# Fitting a minibinder to an Mga helix-turn-helix protein

A surface that mixes exposed hydrocarbon, backbone polar groups and positive charge asks a binder to satisfy different chemistries at once. The site on the Mga helix-turn-helix domain-containing protein from *Weissella diestrammenae* posed this problem for a 67-residue minibinder.

Target sequence, possibly a single domain: MNGEIMEIDNFFLNSRDIEKVQLIEFLLKINESIIEFDTIATEMFLSDYLIKQAVKDINLDALSINLPVLLEVKKRTIIKKPFLSRFINLQLRKLYFEHSENAIFSSHQSLLKKKLRL

Starting binder: SKEEEVERQIEETIKELPPEEAKEYKRIAKKIYDGEKLTDDEGIFLLARGLNFMINVYAEVQEKKAQ

Predicted structure:
């Protein structure tokens, strides 16, 4: 099931949005509020530059829909805000799907519906 | 005035919600101000209704509590 969801995400989301979704999901699986870059690099093959860029972009996306800043970079760590949770991640995923919907015509939405039925 | 705007938004929200949803909203708002963590369903309740301003209040209270 998770593999099917990731395949659908890959089909409708651009590579930048996929990377942000994957980072947030990874951070939510970790109980600690402070996560070292090395942990992220090992699991996701992201450089320090890409991690910093993803955090910046995630925070901008949250602000664009009137949500607070979600993550902080301090030295070589990510600090999760204490209110960051699954329901916020769901709202960001909705934003990212809306971006892909605006960039893709109705025929792609029909394909998504077909895949979700499986 | 930030507090005045939040109060205005709370009052407007209560007027626009069906009675059962207004009751649930008030319960969730009290949890937020008391510094309690929201369940996923409670957070979804707010977000599904476009009540993002309450998520910002929640974030502010949780950050103060964590310090």

All structures and outcomes were computed rather than measured, so every effect on binding is a prediction. Each variant was made from, and compared with, the incumbent, meaning the best design so far. Substitutions were always in the binder.

## 1. T39→W and G43→W

T39→W with G43→W was predicted to be severely damaging. Loop residue T39 and G43 in helix 3 had only grazed target F87, and the variant could not be placed confidently on the target. The large indole rings may have crowded this region, although neither was tested alone.

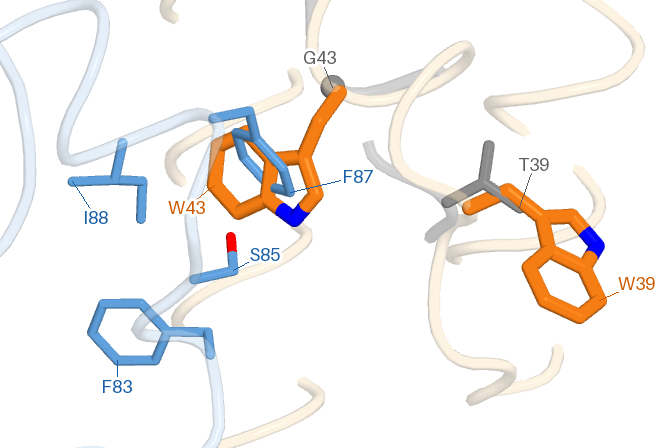
T39→W and G43→W overlaid on the earlier pose, with old side chains gray, new ones orange, and target F83, S85, F87 and I88 blue. Throughout, dashed lines are the polar contacts of just the one model drawn; the discussion ignores those that don't recur across predictions.

## 2. L38→R and Y58→W

The variant combining L38→R and Y58→W was far inferior by the score. Loop residue L38 had rested against target F87, and Y58 in helix 4 against target F83 and F87. No reliable complex emerged, perhaps because a charge or a larger ring fitted poorly beside these phenylalanines.

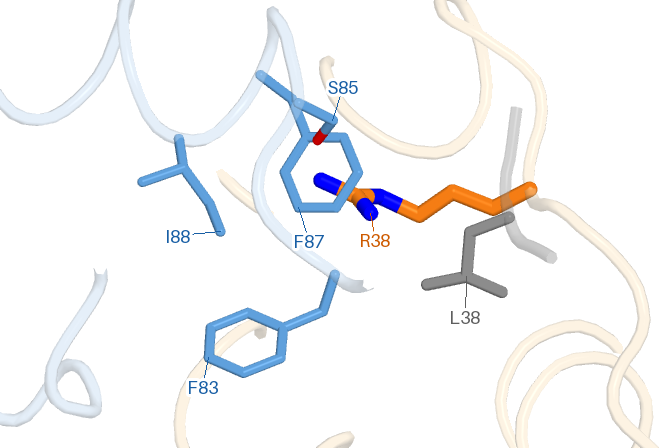
L38→R overlaid on the earlier pose, near target F83, S85, F87 and I88.

## 3. N52→Q and N56→H

Together, N52→Q and N56→H were predicted to boost binding greatly, and this variant became the incumbent. In helix 4, Q52 kept the hydrogen bond to the backbone of target I65 and the contact with target N66, but no longer touched target L67. H56 retained the backbone hydrogen bond to target N66, bonded to its side chain too, and lay against target P68.

An imidazole offers both polar atoms and a flat face, which plausibly suited this target loop, though the substitutions were not separated. The gain came even though binder I44 lost contact with target L90, and binder E63 with target P82 and F83.

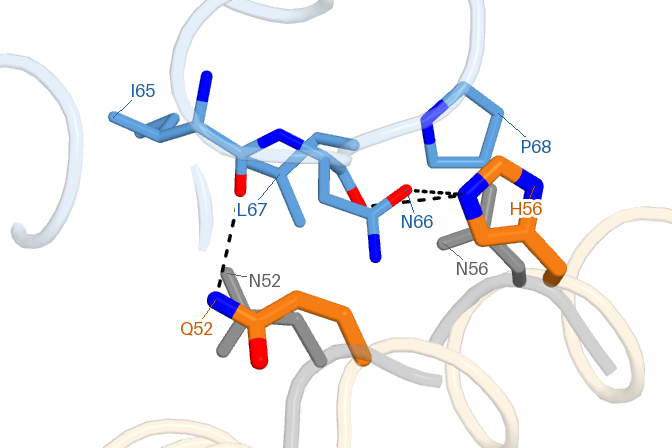
N52→Q and N56→H beside target I65, N66, L67 and P68.

## 4. A59→V

A59→V was predicted to diminish binding sharply. In helix 4, the alanine methyl had nestled against target P68 and F83. Valine gave no dependable placement, suggesting too little room for a branched side chain.

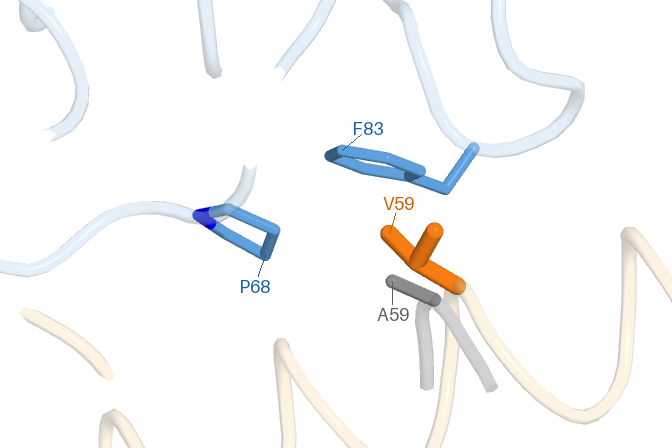
A59→V overlaid on the earlier pose, with target P68 and F83.

## 5. A48→D

A48→D was superior by the score and was carried forward. In helix 3, alanine had made no persistent target contact, whereas aspartate formed a salt bridge with target K94. The carboxylate probably helped by extending the interface to an available positive charge.

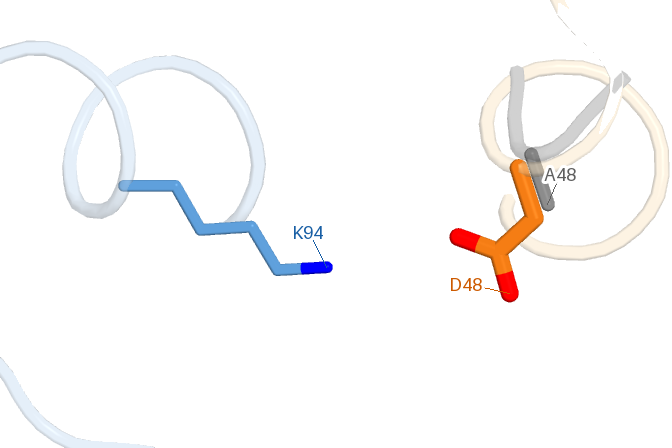
A48→D with target K94.

## 6. D40→Y

The prediction for D40→Y was heavily damaging. In the incumbent, D40 in helix 3 lay against target R86 and formed a salt bridge with it. Tyrosine left the binding arrangement uncertain, possibly through lost charge, added bulk or both.

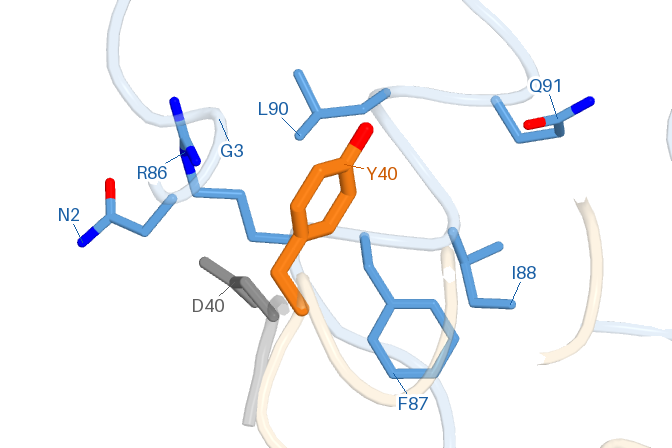
D40→Y overlaid on the earlier pose, with target residues including R86, F87, L90 and Q91.

## 7. D40→N and L47→F

Pairing D40→N with L47→F gave a far inferior score. D40 had paired with target R86, while L47, also in helix 3, had contacted target F87 and Q91. The variant lacked a convincing docked structure. Asparagine preserved size but removed charge, and phenylalanine added bulk, so either could have been responsible.

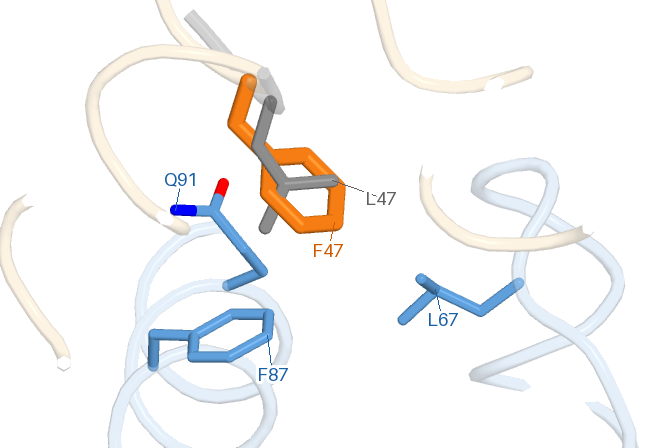
L47→F near target L67, F87 and Q91.

## 8. G43→E

Predicted binding was greatly diminished by G43→E. Glycine had just brushed target F87, and glutamate yielded no trustworthy complex. As with the earlier tryptophan, a side chain here may have obstructed the close approach of helix 3.

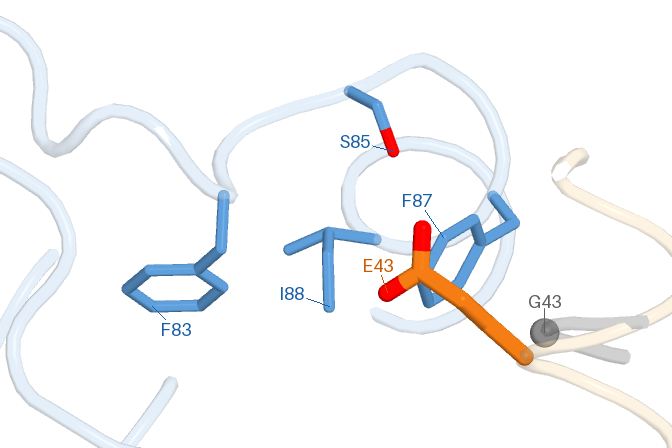
G43→E overlaid on the earlier pose, near target F83, S85, F87 and I88.

## 9. L47→N and E63→D

L47→N with E63→D was predicted to be strongly damaging. L47 had lain against target F87 and Q91, and E63 in helix 4 had formed a salt bridge with target K81. The new complex was poorly defined. A polar amide may have been a poor partner for the aromatic ring, or aspartate too short to reach the lysine.

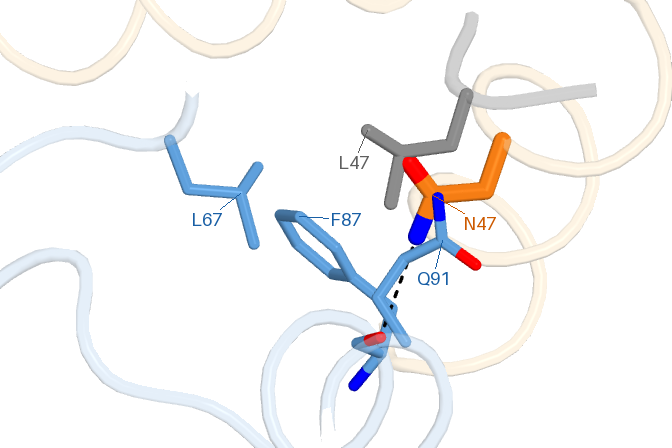
L47→N near target L67, F87 and Q91.

## 10. Q52→M and I55→M

By the score, Q52→M plus I55→M was far inferior. M52 touched target N66 and L67 but lost the hydrogen bond to the backbone of target I65. Nearby in helix 4, I55 had contacted target L67, P68, F83 and F87, whereas M55 reached only F87. Losing either the polar anchor or the branched packing could explain the decline.

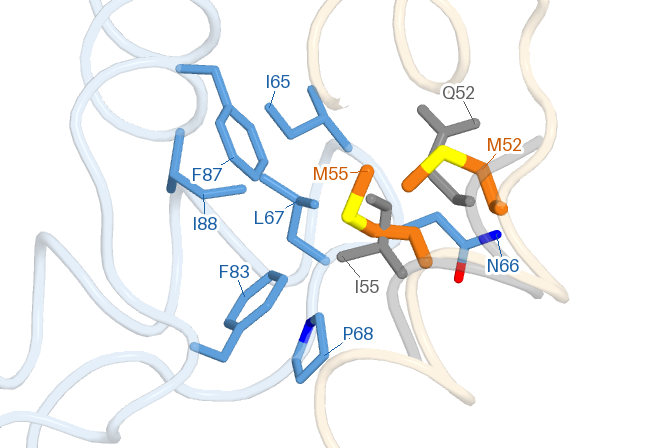
Q52→M and I55→M with target residues including I65, N66, L67, P68, F83 and F87.

## 11. Q52→L and E63→K

Combining Q52→L and E63→K was predicted to diminish binding markedly. No reliable placement was found. Leucine lacked the amide that had bonded to the backbone of target I65, and lysine put a like charge where glutamate had paired with target K81. Both changes may have contributed.

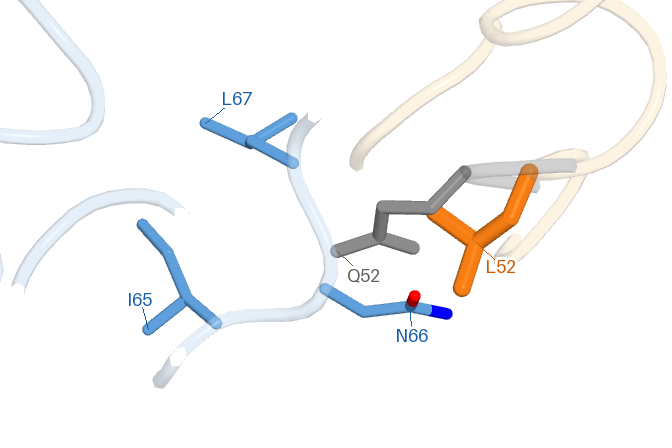
Q52→L overlaid on the earlier pose, beside target I65, N66 and L67.

## 12. L47→K and E63→R

The variant bearing L47→K and E63→R was also far inferior by the score. Positive charges replaced the leucine against target F87 and Q91 and the glutamate paired with target K81, and the binder's position became uncertain. Repulsion from this basic site, or charge against an aromatic face, was a plausible cause.

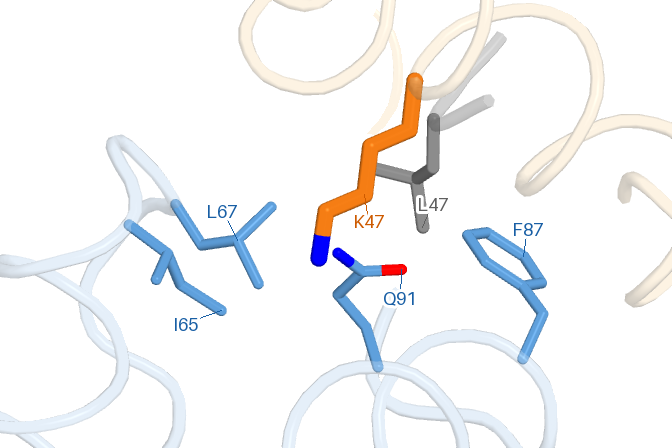
L47→K overlaid on the earlier pose, near target I65, L67, F87 and Q91.

## 13. H56→L

H56→L alone was predicted to be very damaging. Histidine had hydrogen-bonded to the backbone and side chain of target N66 while touching target L67 and P68. Leucine produced no credible complex, suggesting that hydrocarbon could not replace the hydrogen bonding offered by asparagine or histidine.

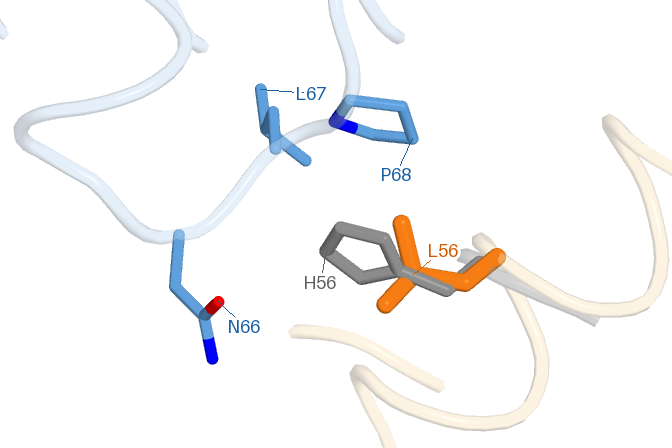
H56→L overlaid on the earlier pose, beside target N66, L67 and P68.

## 14. I55→F

With I55→F, predicted binding diminished steeply. Isoleucine had fitted among target L67, P68, F83 and F87, but phenylalanine gave no well-defined arrangement. In keeping with the methionine variant, shape appeared to matter here as well as hydrophobicity.

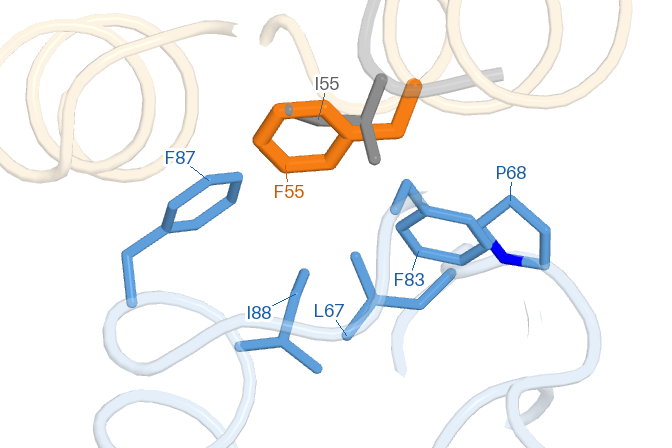
I55→F among target L67, P68, F83, F87 and I88.

## 15. E3→K and Q52→N

E3→K with the reversion Q52→N was inferior by the score. Position 3, in helix 1, had no lasting target contact before or after. N52 kept glutamine's interactions with target I65 and N66 and added a hydrogen bond to the latter's backbone, so the contacts did not explain the decline.

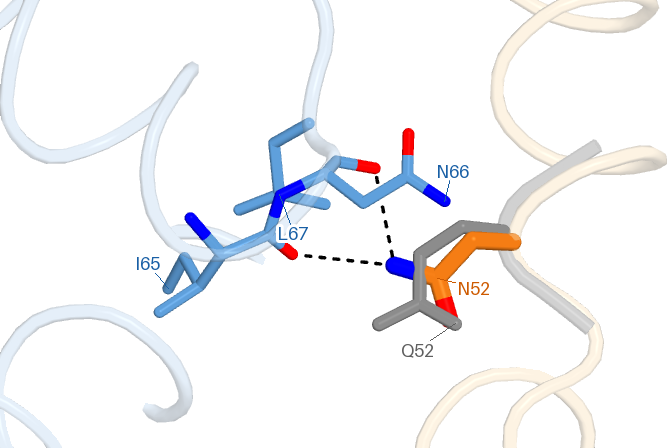
Q52→N beside target I65, N66 and L67.

## 16. Y25→F and Y33→K

Y25→F together with Y33→K was predicted to be advantageous, and both passed into the new incumbent. Neither helix 2 position engaged the target consistently, before or after substitution. The contacts offered no explanation, although an effect on the binder's own fold was possible.

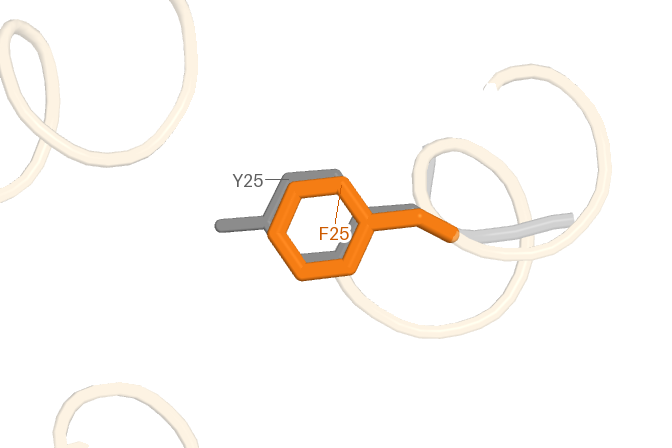
Y25→F, with no target residue close enough to be drawn.

## 17. A59→V

Repeated on the updated incumbent, A59→V was again far inferior by the score. Alanine had still contacted target P68 and F83, and valine again left the complex unresolved. The recurrence strengthened the inference that space here was tight.

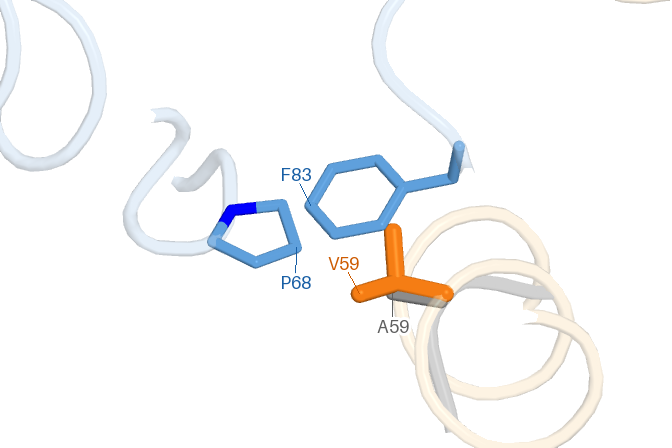
A59→V overlaid on the earlier pose, beside target P68 and F83.

## 18. K37→A and L47→M

K37→A with L47→M was predicted to diminish binding. Loop residue K37 had hydrogen-bonded to the backbone of target P82, whereas A37 made no persistent contact. M47 still touched target F87 and Q91 and also reached target L67, but binder L38 lost contact with target F87. The losses in the loop may have outweighed the added packing.

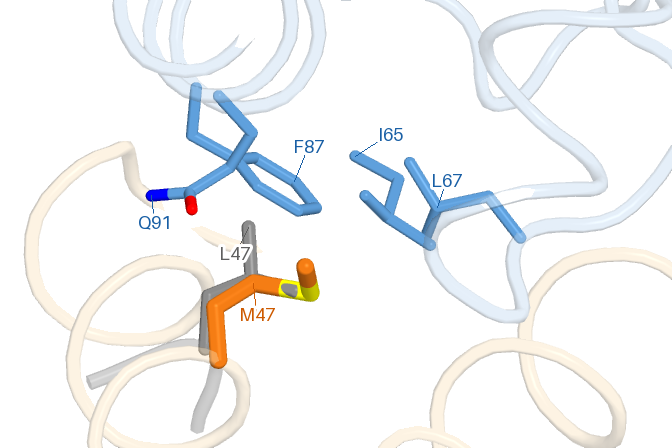
L47→M near target I65, L67, F87 and Q91.

## What the predictions favored

Variant 16 was the best design overall, carrying Y25→F, Y33→K, A48→D, N52→Q and N56→H. It was far superior to the start by the score, and its interface was modelled with confidence.

Final binder: SKEEEVERQIEETIKELPPEEAKEFKRIAKKIKDGEKLTDDEGIFLLDRGLQFMIHVYAEVQEKKAQ

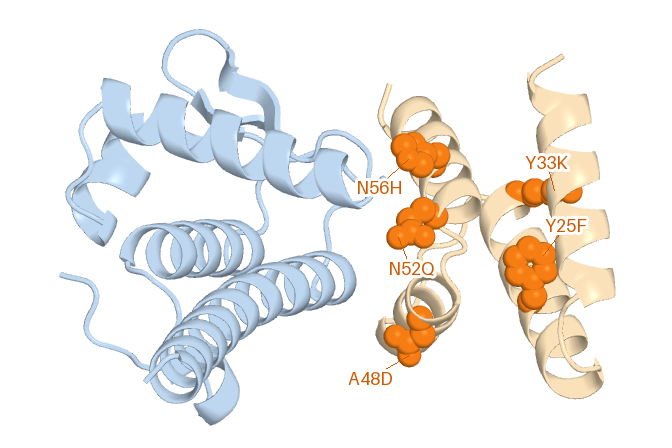
The final complex, with the target pale blue, the binder pale orange, and side chains that differ from the start as orange spheres.

The predictions favored a closely fitted nonpolar center, with binder L38, L47, I55, Y58 and A59 covering target L67, P68, F83 and F87. Single substitutions supported keeping isoleucine at 55, alanine at 59 and, nearby, glycine at 43. Evidence for positions 38, 47 and 58 came only from paired changes.

Around that center, the models favored hydrogen-bonding side chains: binder Q52 and H56 for target I65 and N66, and binder K37 for the backbone of target P82. Acids at 40 and 48 matched target R86 and K94. Binder Q62, E63 and A66 lay against target P82. The case for an acid at 63 was less certain, since it was never changed alone and its salt bridge was absent from the final model.

The changes to avoid, by these predictions, were extra bulk in the tight center, hydrocarbon in place of hydrogen-bonding groups, and removal or reversal of negative charge facing the target's basic residues.